The target is a DUF3347 domain-containing protein from Algoriphagus.

Target sequence: MRKSIFLIIGFFNFAFCFGQSDYVILSDQKRIDELISSKNIVEKSAKTVNLTKKEINLLEKLLKQSIDNYNDKLSESSKNYGRSEQFIELYQIKELKNYMVQYVPYLNDEGQKEVWINGFCNHAEPNWKTQIIYYLDGGNCVFNIRINLTTKKCLSIKTNNIA

Starting binder sequence: MDEEKAIRELFKEFEELKEKMKKSGLEDLEEEVEELFEEVQKLYDAYEENGGDVDPEEAVDRFQLGLFQLQQQVENYMEEKREKKKKK

Here is the predicted structure of the unmutated complex.
């Protein structure tokens, strides 16, 4: 009975950690060079780097915190112009389980690990495990986030606009 | 609905943000923030140029998002600068 209760509590904590979307890590220089060329990251000399399991766990925590903070600020901002429901519906980042997610880790000029994150809600992209999937619109169906794992800060967070 | 008034208020906030960035020594923004700034400016210019042919509700929604995201980027950049100074 005591061990069963402990296991249930441990399972709930574990389940919260695994409530994340499907993801892939694209740890290669070609993806980083592509992001530099498309101006998705500012670091002109960024180099590929791998993520450890501990760093992935940290990243997932920071990602959730960044989205929650973004959504809270978006909701507060939406009240300014009498359009809150429409604005939120278009641009609030939904639960991560609704997205396919790509992580592109790199080293910045200071040797710190940063991750560029691409989330999108279209599950029919056959090459998403090897190629960055780019969309020009779609509102909150697409988000991009940059996180520094050393400082534990969200550097940028945005969705696309609508068409 | 008074979308033209909403656009004017959004533009005023945009101009105030530009002045804040100038006073804070952020004129040489990182390329990402500068590109977002230009995107917001393009949305405003397109609305002014195409007034009667642009859906005002759509223009408000797009400009409001752009300005919100720019404000978040500038705040993040300023916070990162402050954190780097503390580590010295």
């Amino acid at each position: 009975m005591r061990k069963s209760i402990f296991l249930i509590i441990g399972f709930f904590n574990f389940a919260f950690c695994f409530g994340q979307s499907d993801y892939v890590i694209l740890s290669d220089q070609k993806r980083i060079d592509e992001l530099i060329s498309s101006k998705n990251i500012v670091e002109k000399s960024a180099k590929t780097v791998n993520l450890t399991k501990k760093e992935i766990n940290l990243l997932e925590k920071l990602l959730k915190q960044s989205i929650d903070n973004y959504n809270d600020k978006l909701s507060e901002s939406s009240k300014n112009y009498g359009r809150s429901e429409q604005f939120i519906e278009l641009y609030q980042i939904k639960e991560l389980k609704n997205y396919m997610v790509q992580y592109v880790p790199y080293l910045n000029d200071e040797g710190q690990k940063e991750v560029w994150i691409n989330g999108f809600c279209n599950h029919a992209e056959p090459n998403w495990k090897t190629q960055i999937i780019y969309y020009l619109d779609g509102g909150n169906c697409v988000f991009n986030i940059r996180i520094n794992l050393t400082t534990k800060k969200c550097l940028s967070i945005k969705t696309n606009n609508i068409a | 609905m008074d979308e033209e008034k909403a656009i004017r208020e959004l533009f005023k906030e945009f101009e105030e943000l530009k002045e804040k960035m100038k006073k804070s020594g952020l004129e040489d923004l990182e390329e990402e923030v500068e590109e977002l700034f230009e995107e917001v400016q393009k949305l405003y210019d397109a609305y002014e140029e195409n007034g009667g042919d642009v859906d005002p509700e759509e223009a408000v929604d797009r400009f409001q998002l752009g300005l919100f995201q720019l404000q978040q980027q500038v705040e993040n950049y300023m916070e990162e600068k402050r954190e780097k100074k503390k580590k010295k």

All structures and binding effects here are computed, not measured, and may be mistaken.

What happens when the starting binder, the first baseline, receives Arg62→Tyr + Gln64→Asn + Gln69→Asp? The variant ranks far worse. Originally, Arg62 and Gln69 hydrogen-bond to the target's backbone at Ile162 and Thr159, while Gln64 rests against target Tyr81 and Phe87. The variant cannot be placed reliably on the target, so no single replacement can be blamed.

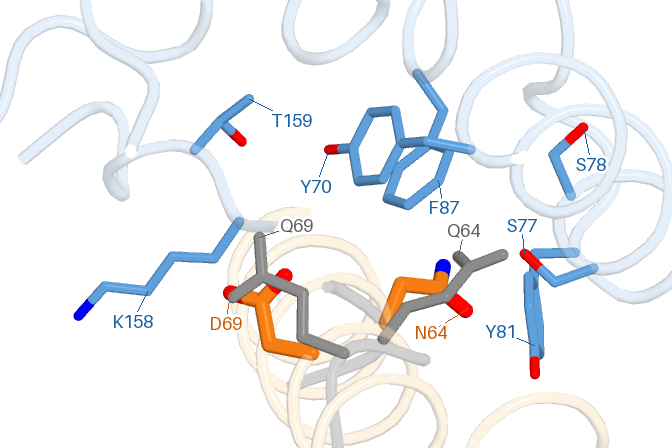
Gln64→Asn and Gln69→Asp near target Tyr81, Phe87, Lys158 and Thr159, with old side chains gray, new ones orange and target residues blue. Each close-up shows one of several predicted models, with close polar atoms joined by dashes; only those that persist from model to model count as bonds in the text.

How does Leu65→Ile, in the binder's third helix, compare? The ranking is about the same. Isoleucine keeps leucine's contacts with target Phe87 and Tyr91 but loses Asn161, suggesting that this spot accepts either hydrophobic shape.

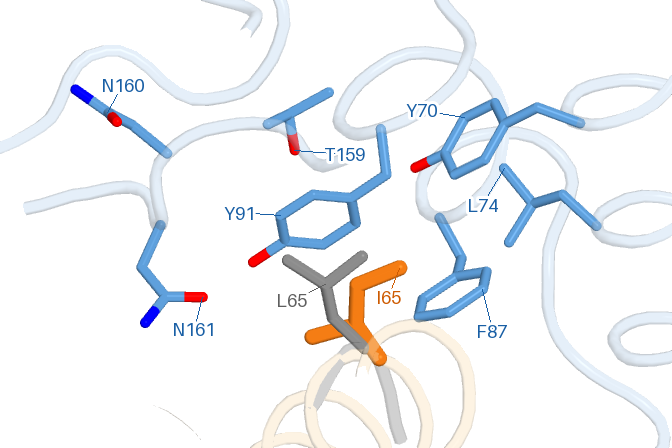
Leu65→Ile beside target Phe87, Tyr91 and Asn161.

Does Glu80→Tyr, farther along that helix, make a difference? By the score, hardly any. The glutamate only grazes target Leu155, and the tyrosine finds no lasting contact.

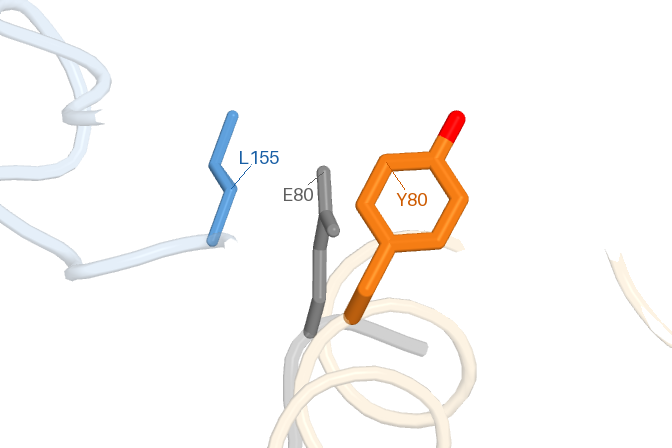
Glu80→Tyr near target Leu155.

What does one added hydroxyl do in Phe68→Tyr? It is predicted to destabilize the complex severely. The binder's phenylalanine nestles among Tyr70, Lys73, Leu74 and Ser77 on a target helix, whereas the tyrosine variant has no trustworthy bound arrangement. The site may lack room or a partner for the hydroxyl.

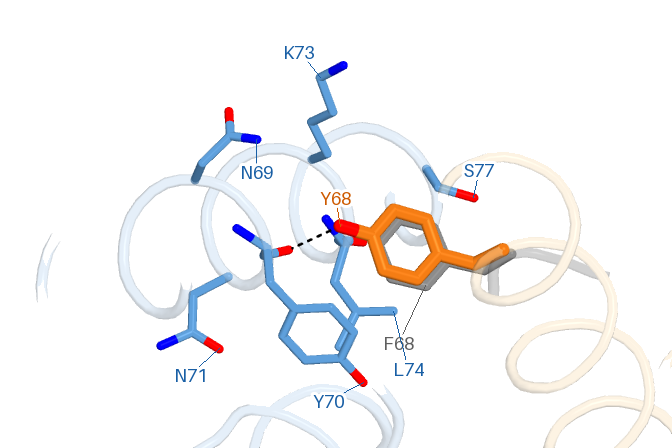
Phe68→Tyr among target Tyr70, Lys73, Leu74 and Ser77.

And Gln64→Phe, one helical turn away? The modelled interface improves, and this variant becomes the baseline. Phenylalanine keeps glutamine's contacts with target Tyr81 and Phe87 and adds Ser77, Ser78 and Arg83. A broad nonpolar ring probably fills this aromatic-lined patch better than an amide, even though binder Gln69 loses its backbone hydrogen bond.

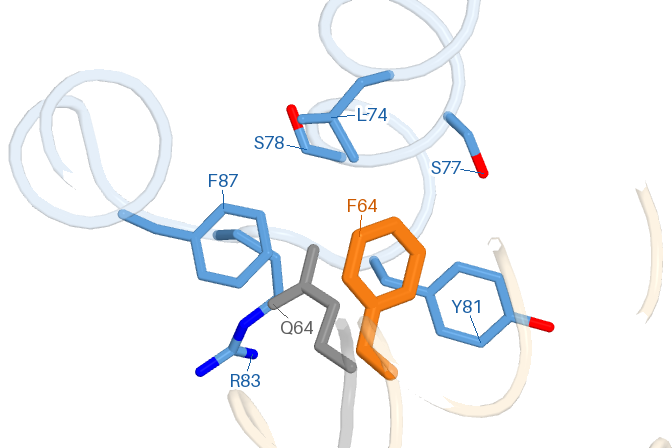
Gln64→Phe among target Ser77, Ser78, Tyr81, Arg83 and Phe87.

What comes of Glu75→Tyr + Glu83→Ala + Lys87→Arg, toward the end of the third helix? The variant ranks level with the baseline. Tyr75 gives up a faint contact with target Lys73. Ala83 trades a salt bridge to target Lys153 for packing against it and Thr151, and Arg87 moves from the edge of target Gln112 to Thr150 and Thr151. Gains and losses may cancel, or simply matter little.

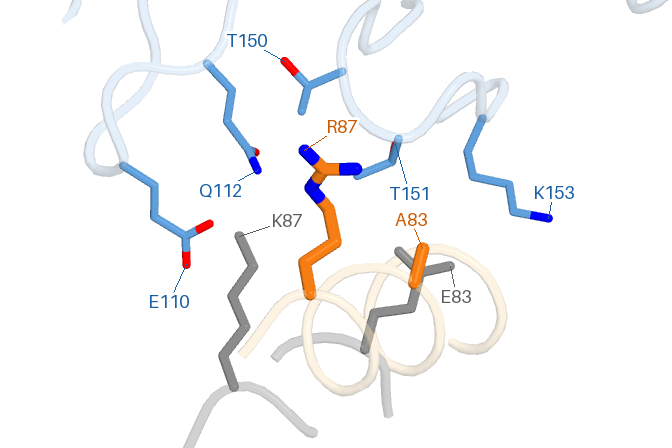
Glu83→Ala and Lys87→Arg near target Gln112, Thr150, Thr151 and Lys153.

How does the binder fare with Asp61→Tyr + Phe64→Met + Gln73→Ile? It is far inferior by the score. Tyr61 reaches target Tyr91 and the Ser84 backbone but forfeits the salt bridge to Arg83. Met64 holds on to target Ser77 and Ser78 while losing Tyr81, Arg83 and Phe87, and Ile73 touches target Ser156 as glutamine did. The lost ring and charge pair are both plausible causes.

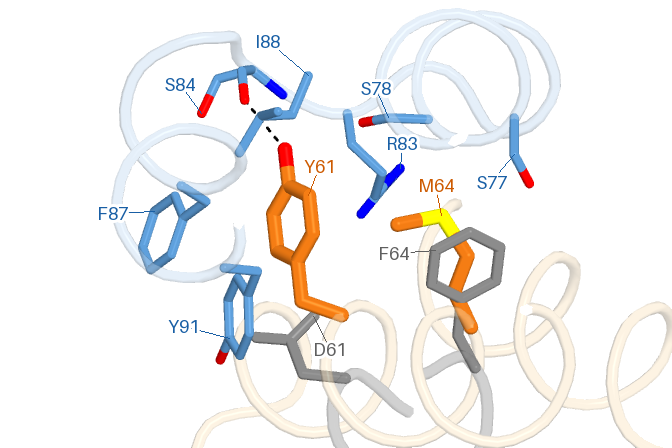
Phe64→Met and Asp61→Tyr near target Ser77, Ser78, Arg83, Phe87 and Tyr91.

What is the effect of Glu80→Leu? Predicted binding is essentially unchanged. The binder's glutamate now lies near the like-charged target Glu114; leucine removes that pairing but only brushes target Leu155. Any repulsion there seems unimportant.

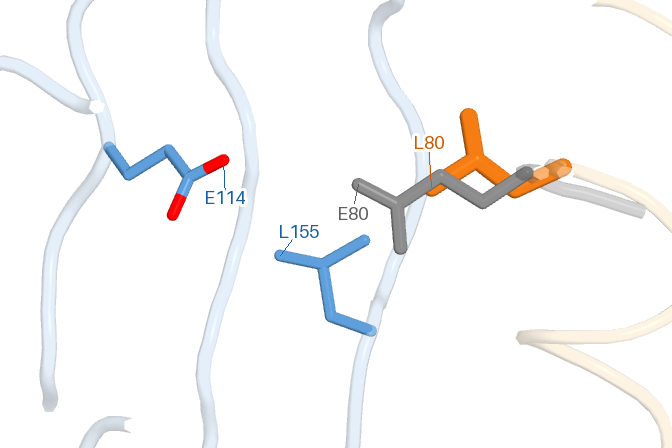
Glu80→Leu near target Glu114 and Leu155.

What about Asn76→Phe, where the third helix faces a target strand? This replacement is predicted to strengthen binding and joins the baseline. Asparagine hydrogen-bonds to the target backbone at Cys154 and Leu155, while phenylalanine lies along the stretch from Cys154 to Ile157. Covering that surface appears to be worth more than the polar bonds, which water can also supply.

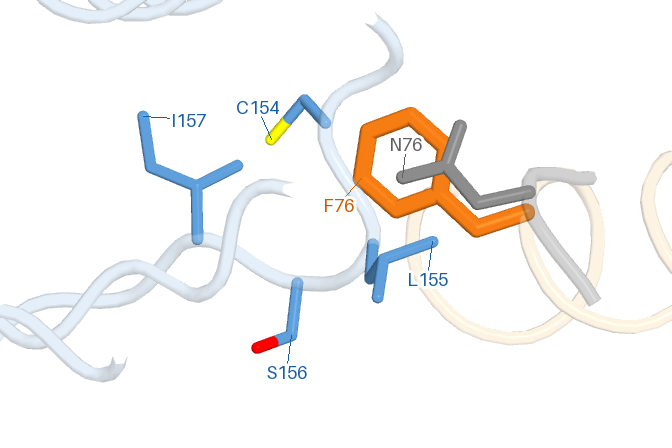
Asn76→Phe against target Cys154, Leu155, Ser156 and Ile157.

Does Glu31→Asp, in the binder's second helix, change anything? The ranking scarcely moves. The shorter acid still touches target Lys39 but loses a salt bridge to Lys44, which evidently contributes little.

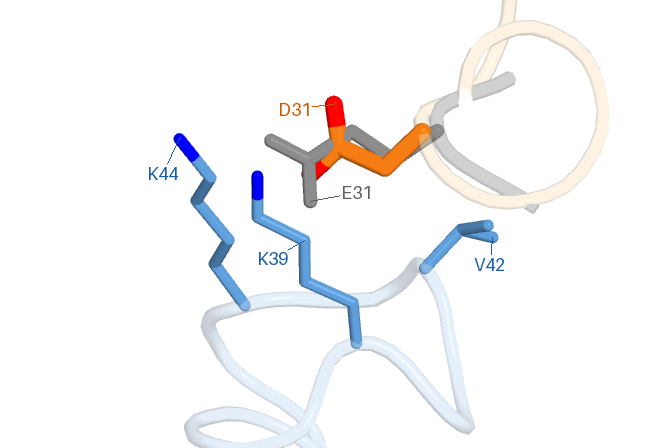
Glu31→Asp near target Lys39 and Lys44.

How is a different ring received in Phe68→His? The modelled interface deteriorates sharply. Histidine retains target Tyr70, Lys73 and Leu74 but loses Ser77, and binder Phe64 and Leu65 also shed contacts. Together with the tyrosine result, this suggests that the site prefers a wholly nonpolar ring of phenylalanine's size.

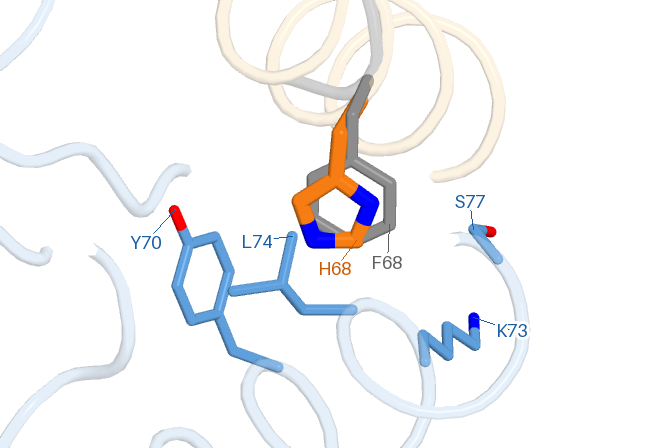
Phe68→His among target Tyr70, Lys73, Leu74 and Ser77.

What follows from Leu29→Asp + Asp61→Asn + Gly66→His? The variant is superior by the score, and all three enter the baseline. Position 29, in a binder loop, makes no persistent target contact either way. Asn61 exchanges the salt bridge to target Arg83 for a hydrogen bond and stays against Phe87. His66 hydrogen-bonds to target Asn161, where glycine offered nothing. That bond could help, as could removing a flexible glycine from a helix, but the contributions cannot be separated.

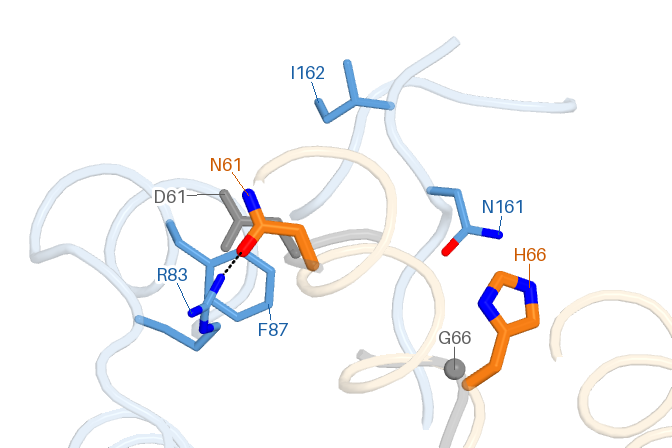
Asp61→Asn and Gly66→His near target Arg83, Phe87 and Asn161.

Where does Glu9→Leu + Phe64→Ser + Glu75→Tyr leave the binder? It ranks much worse, and it shifts on the target. Leu9, in the first helix, makes firmer contact with target Tyr81, while Tyr75 loses a salt bridge to target Lys73. Of the target patch that Phe64 covers, which now includes Leu74, serine reaches only Phe87. Since Tyr75 appeared earlier in a neutral variant, the missing ring is the likeliest cause.

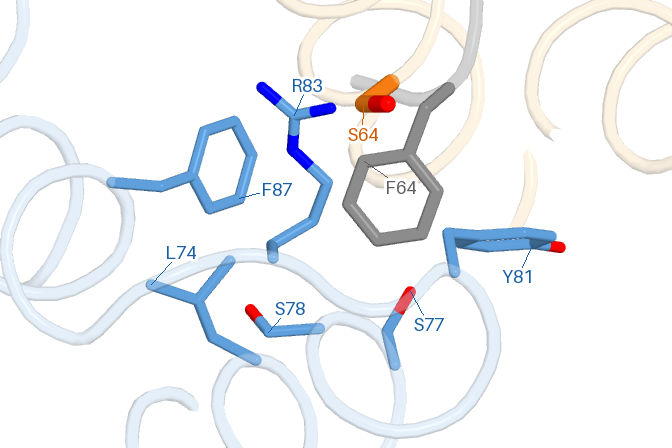
Phe64→Ser among target Leu74, Ser77, Ser78, Tyr81, Arg83 and Phe87.

And a long, charged side chain there, Phe64→Arg? It is predicted to weaken binding greatly. Arginine hydrogen-bonds to the target backbone at Ser78 and Gly82 and still touches Tyr81 and Phe87, but no longer packs against Leu74, Ser77 or Arg83. Binder Val60 and Asn61 also lose hold of target Arg83, perhaps through charge repulsion. Polar bonds apparently cannot substitute for the ring's broad coverage.

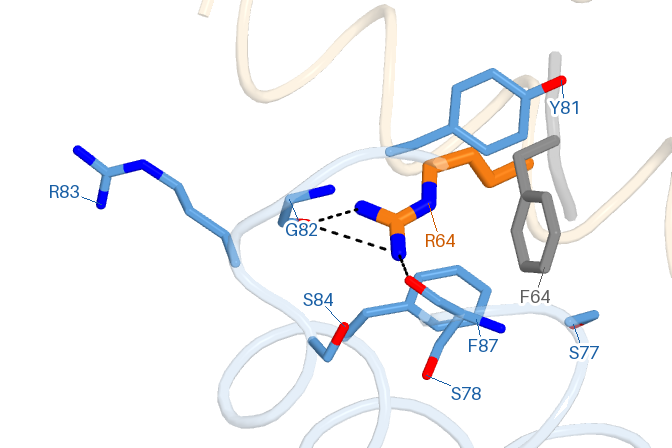
Phe64→Arg among target Ser78, Tyr81, Gly82, Arg83 and Phe87.

What does reversing a charge with Glu9→Arg do? The variant is on a par with the baseline. Where glutamate skims target Tyr81, arginine leans on it and hydrogen-bonds to the Asn80 backbone. The contacts do not explain why no gain follows.

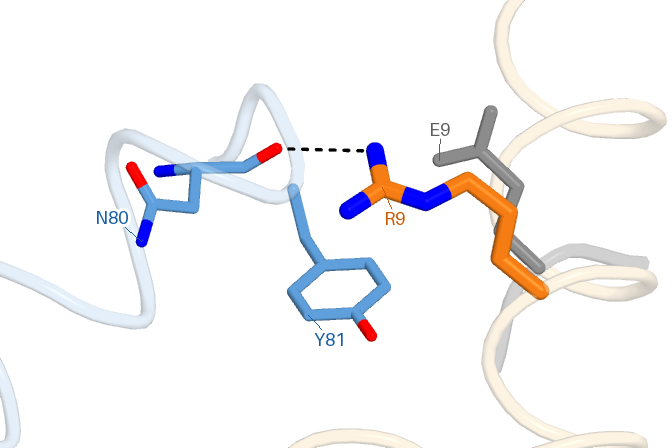
Glu9→Arg beside target Asn80 and Tyr81.

How does Val60→Thr + Leu65→Met + Lys86→Leu turn out? The score shows no real change. Thr60 meets target Arg83 as valine did, and position 86 stays clear of the target. Met65 adds target Leu74 and Phe87 to the Tyr91 contact, again suggesting that this position tolerates several hydrophobic shapes.

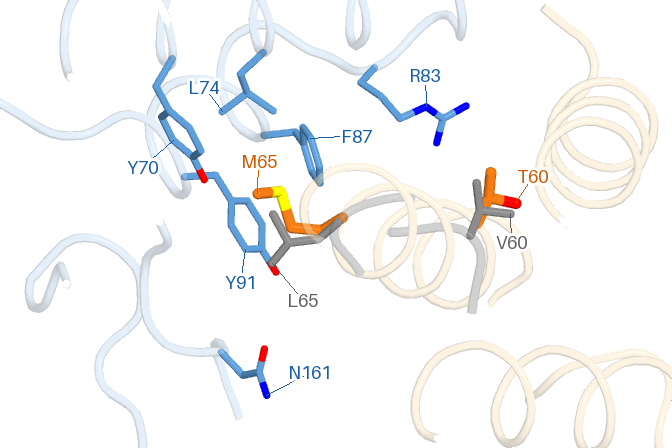
Leu65→Met and Val60→Thr near target Leu74, Arg83, Phe87 and Tyr91.

The best design therefore carries Leu29→Asp + Asp61→Asn + Gln64→Phe + Gly66→His + Asn76→Phe. It ranks far better than the start, and its interface is predicted with confidence.

Final binder sequence: MDEEKAIRELFKEFEELKEKMKKSGLEDDEEEVEELFEEVQKLYDAYEENGGDVDPEEAVNRFFLHLFQLQQQVEFYMEEKREKKKKK

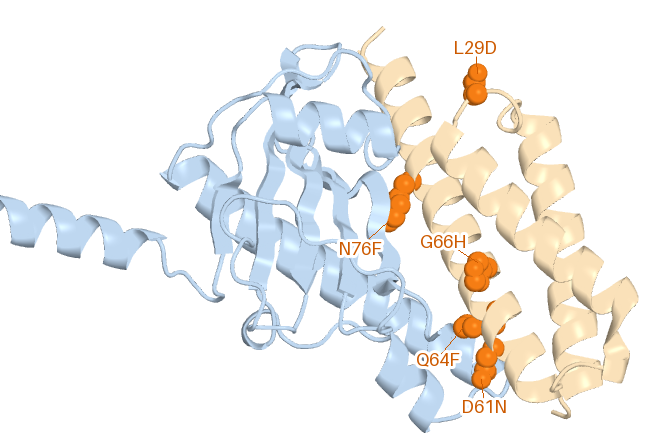
The whole final complex, with the target pale blue, the binder pale orange and side chains that differ from the start as orange spheres.

The predictions favor a binder whose third helix presents three phenylalanines. Phe64 covers the target patch around Tyr81 and Phe87, Phe68 fits among target Tyr70, Lys73, Leu74 and Ser77, and Phe76 lies along the target strand from Cys154 to Ile157. Beside them, binder position 65 accepts leucine, isoleucine or methionine near target Tyr91. Asn61 and His66 supply hydrogen bonds to target Arg83 and Asn161, though they are supported only as a group with Asp29.

The replacements tried at binder positions 9, 31 and 80 make little difference, so extra contacts or charge adjustments there promise little. The clearest things to avoid are tyrosine or histidine at binder position 68 and arginine at 64; variants with other non-aromatic side chains in place of Phe64 also rank much worse, albeit alongside other replacements.